The target is Faa4p, a long-chain fatty acid-CoA synthetase from Mycobacteriaceae; the sequence here may be only one of its domains. The binder is an antibody Fv, a heavy-chain variable domain (H:) paired with a light-chain one (L:). Every structure and outcome below comes from a structure prediction model, and no experiment has tested any of them.

Target sequence: MPTQSARTVSAQPVRSGRSIRRVVPGLTAGQCFEIEVRPEVTGWAIRIPEIGAVAHASRRAAVEIMARKYIAARTGIPLGYITVIVRD

Starting design, the first current lead: VH: EVQLQQSGAELVKPGASVKLSCKASGYTSRISYVHWVKQRPGQGLEWIGLIDVGKGNTYYNEKFKTRATLTVDKSSSTAYMQLSSLTSEDSAVYYCARKDVYSTHSRNVVWGTGTTVTVSS VL: QIVLTQSPALMAASPGEKVTITCSVSSSIDSLLLHWYQQKSETSPKPWIYGGSNLFSGVPIRFSGSGSGTSYSLTISSLEAEDAATYYCQQLANSPPTFGGGTKLEIK

Folding the sequences together gives this model.
């Protein structure tokens, strides 16, 4: 059973402790990075502890894609192999 | 500063395999990614794949996926690429490049000096 | 796969001239995933510009990068002899990462 709070994957946004793990359509499983998200005056700060980086998104809906782009740029892992898990 | 020393030139026959090495000296981070890139004479650069040094995860260009194998020996700080079923199209200079991502300010990226592989019948 | 087309393939310019090299990308990408490399004869490529516009450490400030979507450029505001090299763009937006064919810049 994968960790419930680490990944939001499915066609249905609701998560449960023992439910089917959701998979975001169009994304290929690969290397997963944990991110921490905090609101700022002008958007959202995205901390990526594994690579010691901080990124920014103007809207909450863009946090996950911006994090993946930043990780790809820093690591060279192609974007399609990167998934992220939001933590508090 | 990290420096990458690549193994010496290879002259091999079609159908053979080679195993190229890329040794890091100096500080090495556990949060590092080693890329392999091919450059044929007079042609551009072609990405082969990468390996996450710490986790061992590998990612390949589909063009090379059945013939290339990337590995790492953490104890010697050496990354390897084995390329099998060689043809004349594989004659090229092969570079390794190491990205140490935890050094965020400098975007610490270092390339090796390259290994020339010549496939000759 | 994403094709990057660099233009011109070969050019020559005099010291002091402004030089612009272009990289056309076959589908739109985020500039964060567009990088540039400099390669001189008989040497390995050097990281030059990352994220479309950011200079790597040690790169002279006469270099700049710009662009978005499908069109990117590398500009040298005042060419110096040491800038003679081949310049490559690279995208990381899709697998596999691909490079442009290069622009060889010579000094007149």
């Amino acid at each position: 059973m994968p960790t419930q709070s680490a990944r939001t994957v499915s066609a249905q946004p609701v998560r449960s402790g023992r439910s089917i793990r959701r998979v975001v359509p169009g994304l290929t499983a690969g290397q997963c990075f944990e991110i921490e998200v905090r609101p700022e005056v002008t958007g959202w700060a995205i901390r990526i502890p594994e690579i010691g980086a901080v990124a920014h998104a103007s809207r909450r809906a863009a946090v996950e894609i911006m994090a993946r782009k930043y990780i790809a740029a820093r690591t060279g892992i192609p974007l399609g192999y990167i998934t992220v898990i939001v933590r508090d | 500063e990290v420096q990458l020393q690549q193994s010496g030139a290879e002259l091999v026959k079609p159908g053979a395999s080679v195993k190229l090495s890329c040794k890091a000296s100096g500080y090495t981070s556990r949060i590092s990614y080693v890329h392999w890139v091919k450059q044929r004479p007079g042609q551009g650069l072609e990405w082969i794949g990468l390996i996450d040094v710490g986790k061992g995860n590998t990612y390949y260009n589909e063009k090379f996926k059945t013939r290339a194998t990337l590995t790492v020996d953490k104890s010697s700080s050496t990354a390897y690429m084995q390329l099998s079923s060689l043809t004349s199209e594989d004659s090229a200079v092969y570079y390794c490049a190491r990205k140490d991502v935890y050094s965020t300010h400098s975007r610490n990226v270092v390339w090796g000096t390259g290994t020339t592989v010549t496939v000759s019948s | 796969q994403i094709v990057l087309t660099q233009s011109p393939a070969l050019m020559a310019a005099s010291p002091g001239e402004k030089v612009t090299i272009t990289c056309s990308v076959s589908s739109s990408i985020d500039s964060l995933l567009l990088h540039w490399y400099q390669q001189k004869s008989e040497t390995s490529p050097k990281p030059w510009i990352y994220g479309g516009s950011n200079l790597f450490s040690g790169v002279p400030i006469r270099f700049s990068g710009s662009g978005s979507g499908t069109s990117y450029s590398l500009t040298i505001s005042s060419l110096e002899a040491e800038d003679a090299a081949t310049y490559y763009c690279q995208q990381l937006a899709n697998s596999p990462p691909t490079f442009g064919g290069g622009t060889k810049l010579e000094i007149k």

Residues are numbered sequentially along each chain, not by an antibody scheme, and target residues carry no prefix. The site combines strand residues (Gln31, Phe33, Gly52), helical stretches (Pro49 to Ile51, Lys69 to Thr75, Leu79 to Tyr81) and loops (Ala29, Gly30, Gly76 to Pro78). It is mostly small and greasy, with charges at Glu50, Lys69 and Arg74. In the starting model, the heavy chain covers Gln31, Glu50 and Ile77, while the light chain covers Lys69, Ala73 and Pro78.

## Mutant 1: light-chain CDR3

How is binding affected by L:Leu92Thr + L:Pro97Ala? Negatively, by prediction, so the starting design remains the current lead. L:Leu92 only grazes the target around Ala72 and Pro78; L:Thr92 gains a backbone-to-backbone hydrogen bond with Leu79. L:Pro97 rests against Pro78, and L:Ala97 hardly reaches it. Alanine's smaller surface probably costs contact there, though the two substitutions are not separated.

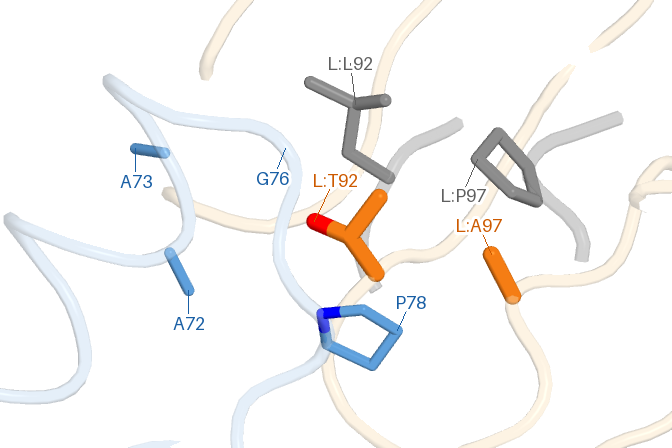
Close-up of L:Leu92Thr + L:Pro97Ala near target residues Ala72, Ala73, Gly76 and Pro78, with old side chains gray, new ones orange and the target's residues blue. The close-ups each come from a single predicted structure, whose polar contacts are dashed; the text goes by what most predictions agree on, which may be fewer bonds.

## Mutant 2: both CDR3 loops

Is H:Lys99Tyr + L:Ala93Gln tolerated without loss of affinity? Yes, and predicted affinity even improves, so both substitutions carry forward into a new current lead. H:Lys99 merely skims the stretch from Ala73 to Gly76, whereas H:Tyr99 lies firmly against Thr75 and Gly76. A broad aromatic ring probably suits this surface better than a flexible charged chain. L:Gln93 settles against Leu79 and forms a backbone-to-backbone hydrogen bond with it. Nearby, H:His105 now contacts Ala73 and Arg74, and the H:Asn108 side chain hydrogen-bonds to Arg74's backbone. The pair shares the credit.

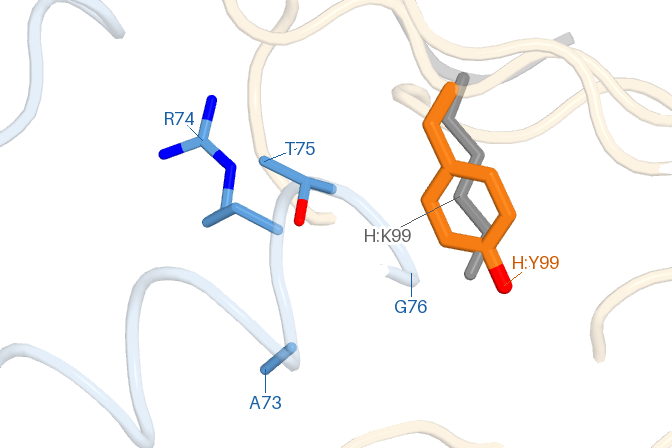
Close-up of H:Lys99Tyr near target residues Ala73, Arg74, Thr75 and Gly76, with the old binder laid onto the new pose.

## Mutant 3: four scattered positions

Is H:Ile31Val + H:Leu50Phe + H:Tyr102Phe + L:Leu33Glu an upgrade over the current lead for binding? No, it's a predicted downgrade, and the lead stands. In heavy-chain CDR1, H:Val31 brushes Glu50 just as isoleucine does. In CDR2, H:Phe50 keeps Ile77 and adds Pro78; in CDR3, H:Phe102 keeps Ile51 and adds Gly52. The clear loss is in light-chain CDR1: L:Leu33 nestles among Lys69, Ala72, Ala73 and Leu79, but L:Glu33 only grazes the first two. A charged group probably fits this largely greasy pocket poorly, and no salt bridge to Lys69 appears.

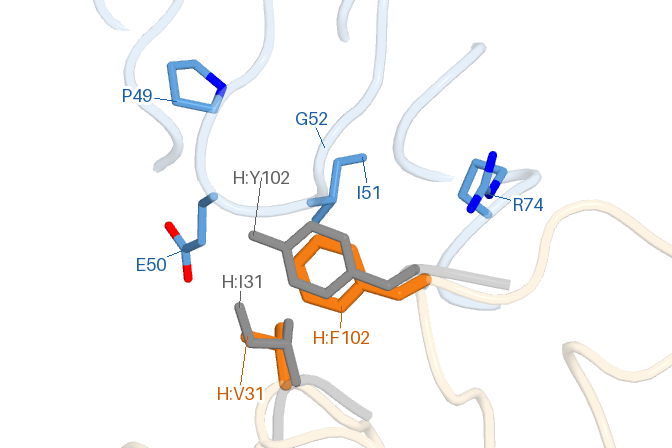
Close-up of H:Tyr102Phe and H:Ile31Val near target residues Pro49, Glu50, Ile51, Gly52 and Arg74.

## Mutant 4: three heavy-chain tyrosines and a light-chain aspartate

How is binding affected by H:Tyr33Phe + H:Tyr99Leu + H:Tyr102Phe + L:Asp30Ser? Negatively, according to the model, so nothing carries forward. H:Phe33, in CDR1, holds the same Thr75 and Ile77 contacts as tyrosine. H:Leu99 trades Gly76 for Arg74, and H:Phe102 loses its hold on Ile51. In light-chain CDR1, L:Ser30 still touches Lys69 but gives up aspartate's salt bridge with it. Losing that charge pair is a plausible cost, but one of several candidates.

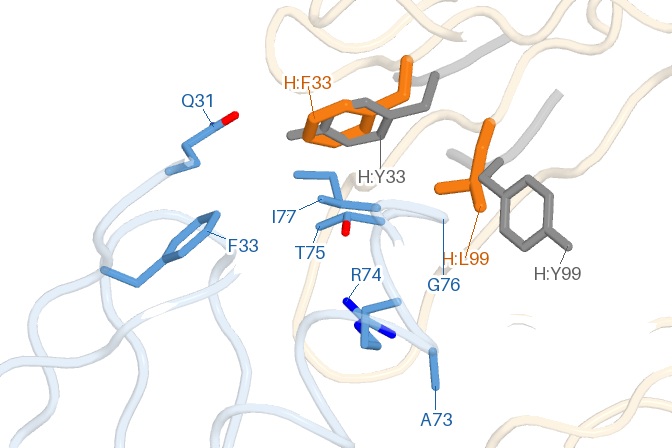
Close-up of H:Tyr33Phe and H:Tyr99Leu near target residues Gln31, Phe33, Ala73, Arg74, Thr75, Gly76 and Ile77.

## Mutant 5: a proline and a serine in the CDR3 loops

Is H:Arg107Pro + L:Leu92Ser tolerated without loss of affinity? No, affinity is predicted to fall, and the current lead is unchanged. H:Arg107 has no lasting target contact, and H:Pro107 merely brushes Arg74. Yet the backbone hydrogen bonds from H:Val101 and H:Ser103 to Arg74 vanish, perhaps because proline restricts the loop's backbone. Meanwhile L:Ser92 loses leucine's contact with Gly76 and its backbone hydrogen bond with Leu79.

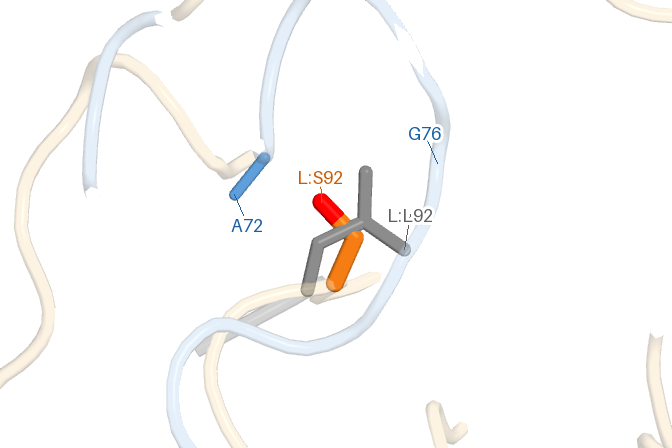
Close-up of L:Leu92Ser near target residues Ala72 and Gly76.

## Mutant 6: a proline in heavy-chain CDR1, with three more

Is H:Tyr33Pro + H:Tyr59Leu + H:Ser103Asp + L:Leu33Val an upgrade over the current lead for binding? No, it's a large predicted downgrade, and the lead holds. In that lead, H:Tyr33 covers Thr75 and Ile77. H:Tyr59, in CDR2, touches Gly30 and Tyr81 and hydrogen-bonds to Gln31; H:Ser103 offers a backbone hydrogen bond to Arg74; L:Leu33 fills the pocket around Ala72. The mutant's placement on the target is too uncertain for its new contacts to be read, so the contacts cannot say which substitution does the damage.

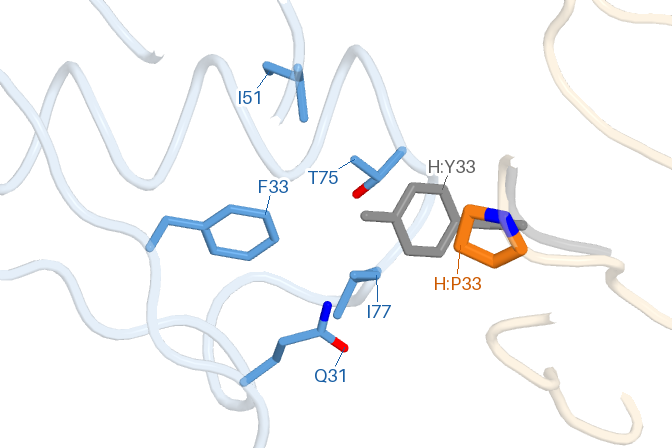
Close-up of H:Tyr33Pro near target residues Gln31, Phe33, Ile51, Thr75 and Ile77, with the variant laid onto the earlier design's pose.

## Mutant 7: a lost hydroxyl and three other changes

How is binding affected by H:Tyr59Phe + H:His105Tyr + L:Leu33Thr + L:Ser95Lys? Strongly negatively, the model predicts, and the current lead stays put. H:Phe59 still lies against Gly30, Gln31 and Tyr81, but without tyrosine's hydroxyl it loses the hydrogen bonds to Gln31. H:Tyr105 hardly meets Ala73, and L:Thr33 loses its pocket entirely. In light-chain CDR3, L:Ser95 touches Pro78 and Tyr81 and hydrogen-bonds to Tyr81; L:Lys95 reaches Gly80 and Tyr81 but forms no such bond. The missing polar contacts probably contribute, in unknown shares.

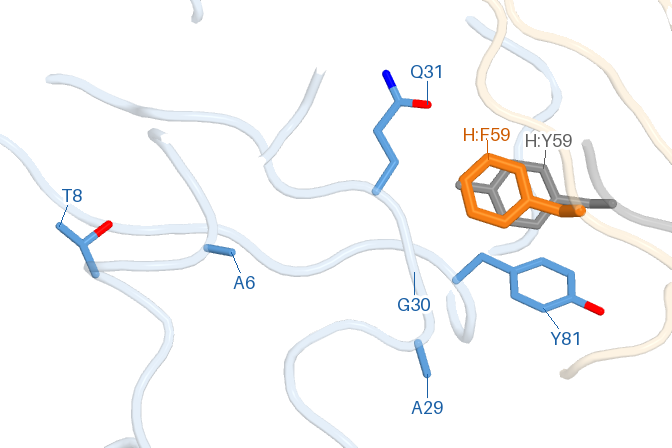
Close-up of H:Tyr59Phe near target residues Ala6, Thr8, Ala29, Gly30, Gln31 and Tyr81.

## Mutant 8: trimmed side chains

Is H:Tyr33Phe + H:Asn57Ser + H:Tyr99Ile + L:Leu32Val tolerated without loss of affinity? No, predicted affinity drops, so the lead is kept. H:Phe33 again keeps Thr75 and Ile77, and L:Val32 keeps Lys69. H:Ser57 loses asparagine's faint touch on Gln31. H:Ile99 only skims Arg74, Thr75 and Gly76, probably because it lacks tyrosine's wide ring. The whole pose also shifts: H:His105 leaves Ala73 and Arg74, while H:Arg107 moves in against Arg74.

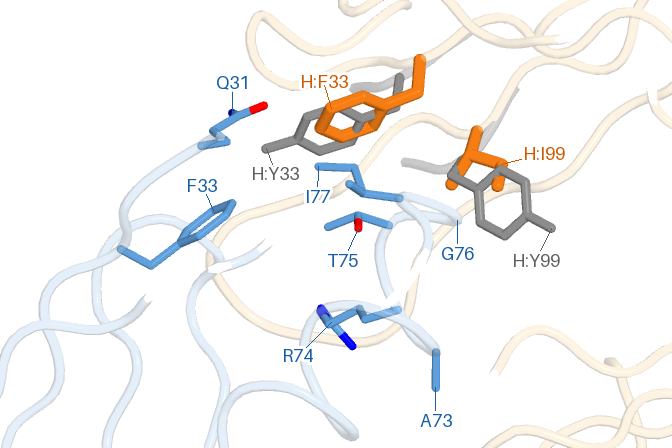
Close-up of H:Tyr33Phe and H:Tyr99Ile near target residues Gln31, Phe33, Ala73, Arg74, Thr75, Gly76 and Ile77.

## Mutant 9: polar swaps and a new light-chain aliphatic

Is H:Arg30Thr + H:Tyr102Ser + H:His105Asn + L:Pro97Ile an upgrade over the current lead for binding? No, it's a predicted sideways move, and the lead is retained. Position H:30 has no lasting contact either way. H:Ser102 abandons Ile51, and H:Asn105 abandons Ala73 and Arg74. L:Ile97 still rests against Pro78, as expected of another bulky, greasy side chain. H:Val101 gains contact with Arg74, but the contacts don't clearly explain why the losses cost so little.

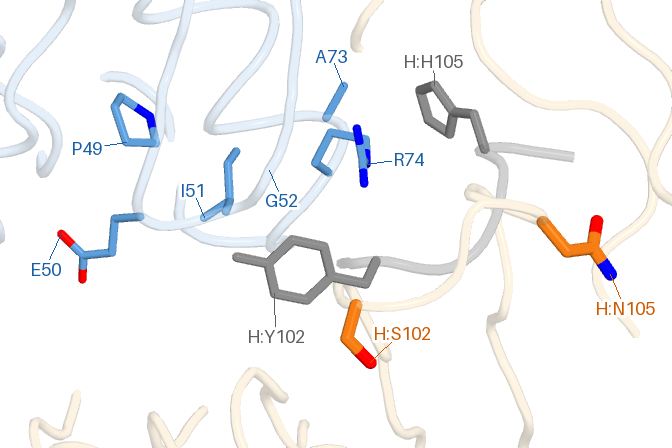
Close-up of H:Tyr102Ser and H:His105Asn near target residues Pro49, Glu50, Ile51, Gly52, Ala73 and Arg74.

## Mutant 10: heavy-chain CDR1 and CDR2, plus L:92

How is binding affected by H:Ile31Lys + H:Asp52Ile + H:Gly54Ser + L:Leu92Ser? Positively, by prediction, so all four join H:Tyr99 and L:Gln93 in a new current lead. H:Lys31 only brushes Glu50, though its opposite charge may help. H:Ile52 swaps aspartate's hydrogen bond to Gln31 for direct packing against it. H:Ser54 stays clear of the target. L:Ser92 again loses its firmer contacts, yet this time the set improves. The contacts do not show which substitution matters most.

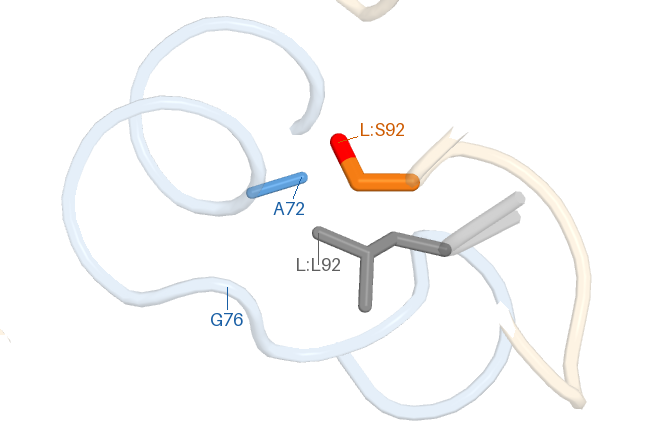
Close-up of L:Leu92Ser near target residues Ala72 and Gly76.

## Mutant 11: H:107 with L:32

Is H:Arg107Pro + L:Leu32Met tolerated without loss of affinity? No, predicted affinity is lost, and the lead remains. L:Met32 keeps Lys69 and exchanges Ala73 for Tyr70. H:Pro107 touches nothing, but H:His105 loses Ala73 and Arg74, and H:Asn108 loses its hydrogen bond to Arg74's backbone. Proline's stiffness may again be disturbing the loop.

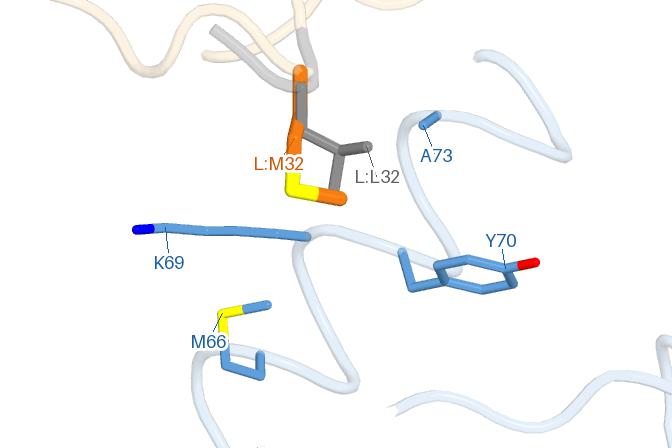
Close-up of L:Leu32Met near target residues Met66, Lys69, Tyr70 and Ala73.

## Mutant 12: neighbors in heavy-chain CDR3

Is H:His105Asn + H:Arg107Pro an upgrade over the current lead for binding? No, it's a predicted downgrade, and neither substitution is kept. H:Asn105 only grazes Tyr70 and Arg74. H:Pro107 does rest against Arg74 here, but the pose shifts: the backbone hydrogen bond to Arg74 passes from H:Ser103 to H:Thr104, and H:Asn108 loses its own. A new contact at H:107 evidently doesn't offset the rest.

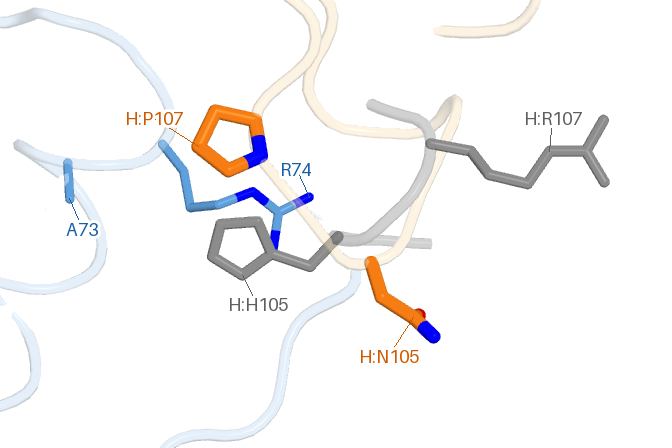
Close-up of H:His105Asn and H:Arg107Pro near target residues Ala73 and Arg74.

## Mutant 13: L:32 with a new partner

How is binding affected by H:Ser29Phe + L:Leu32Met? It isn't, really, in the model's estimate, and the lead is unchanged. H:Phe29, in CDR1, finds no lasting contact, and L:Met32 again holds Lys69 and Tyr70. Methionine is also greasy and similar in size to leucine, which probably explains the tolerance. Set beside the mutant pairing L:Met32 with H:Pro107, this points suspicion at the proline, without proving it.

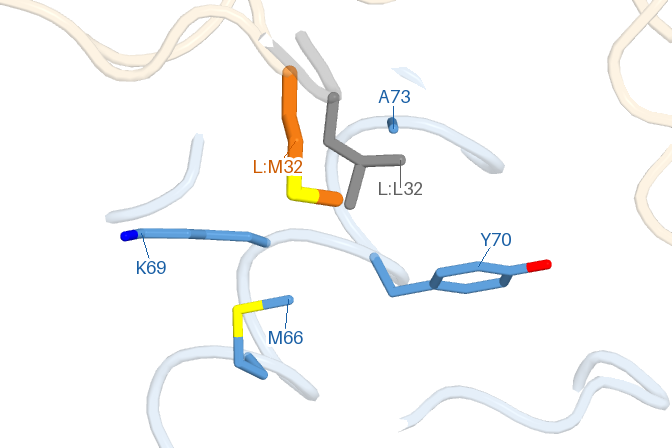
Close-up of L:Leu32Met near target residues Met66, Lys69, Tyr70 and Ala73.

## Mutant 14: tyrosines again, and a longer acid

Is H:Tyr33Phe + H:Tyr59Asn + H:Tyr102Leu + L:Asp30Glu tolerated without loss of affinity? No, a large loss is predicted, and the lead survives. H:Phe33 and L:Glu30 keep their predecessors' contacts, including the salt bridge to Lys69. H:Asn59 keeps its hydrogen bond to Gln31 and its contact with Tyr81, but no longer packs against Gln31, probably for want of an aromatic ring. H:Leu102 loses Ile51, Gly52 and a hydrogen bond to Glu50's backbone.

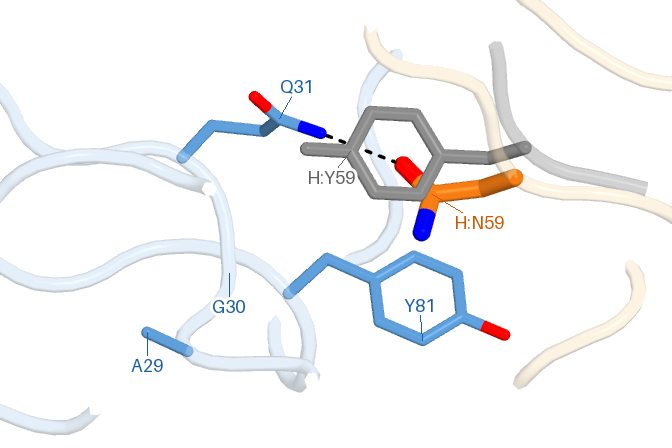
Close-up of H:Tyr59Asn near target residues Ala29, Gly30, Gln31 and Tyr81.

## Mutant 15: H:59 and three light-chain positions

Is H:Tyr59Thr + L:Leu32Phe + L:Ser95Ala + L:Pro97Ala an upgrade over the current lead for binding? No, it's a large predicted downgrade. H:Thr59, like asparagine, keeps the Gln31 hydrogen bond and Tyr81 but not the packing on Gln31. L:Phe32 actually adds Tyr70. L:Ala95 loses Pro78 and the hydrogen bond to Tyr81, having no hydroxyl to make one, and L:Ala97 scarcely reaches Pro78. The damage can't be divided among them.

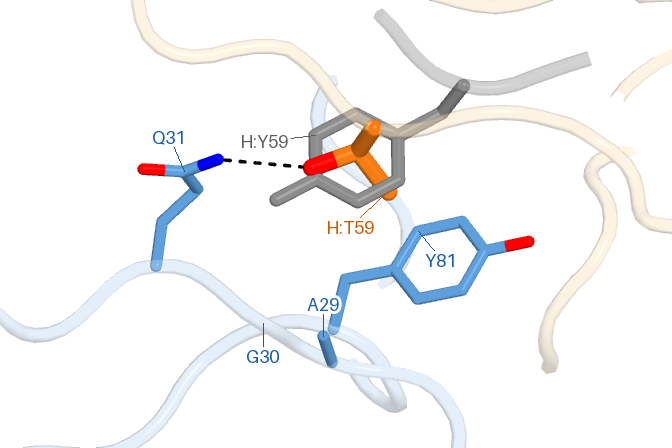
Close-up of H:Tyr59Thr near target residues Ala29, Gly30, Gln31 and Tyr81.

## The best design

The overall best is the mutant carrying H:Ile31Lys, H:Asp52Ile, H:Gly54Ser, H:Lys99Tyr, L:Leu92Ser and L:Ala93Gln. It is predicted to be far better than the starting design, with moderate confidence in its modelled interface.

Final design: VH: EVQLQQSGAELVKPGASVKLSCKASGYTSRKSYVHWVKQRPGQGLEWIGLIIVSKGNTYYNEKFKTRATLTVDKSSSTAYMQLSSLTSEDSAVYYCARYDVYSTHSRNVVWGTGTTVTVSS VL: QIVLTQSPALMAASPGEKVTITCSVSSSIDSLLLHWYQQKSETSPKPWIYGGSNLFSGVPIRFSGSGSGTSYSLTISSLEAEDAATYYCQQSQNSPPTFGGGTKLEIK

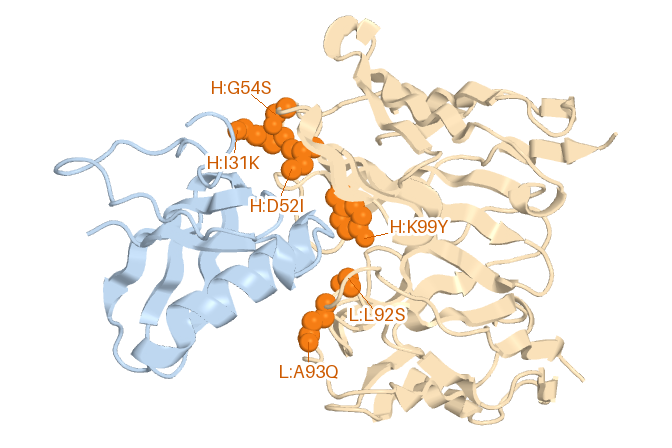
The whole final complex, with the target pale blue, the binder pale orange and the side chains that differ from the start shown as orange spheres.

## What this target wants from a binder

The predictions favor tyrosine at H:59, where a ring and a hydroxyl together serve Gln31 and Tyr81. Leucine, phenylalanine, asparagine and threonine each supply at most part of that, and each appears in a far worse mutant, though never alone. At H:99 they favor tyrosine over leucine or isoleucine, against Thr75 and Gly76.

On the light chain, they favor a greasy side chain at L:33, with leucine ahead of glutamate, valine and threonine in mixed sets. L:32 accepts methionine in one pairing. L:97 seems to need bulk against Pro78: isoleucine passes, while alanine appears only in losing sets. Serine at L:95, with its hydrogen bond to Tyr81, and aspartate at L:30, paired with Lys69, are best kept.

The main thing to avoid is proline at H:107, present in three losing mutants, where contacts with Arg74 are disturbed each time. H:102 and H:105 are less clear-cut, since losing their contacts costs little in one set. Nearly every substitution was modelled in company, so these are leanings to test one at a time.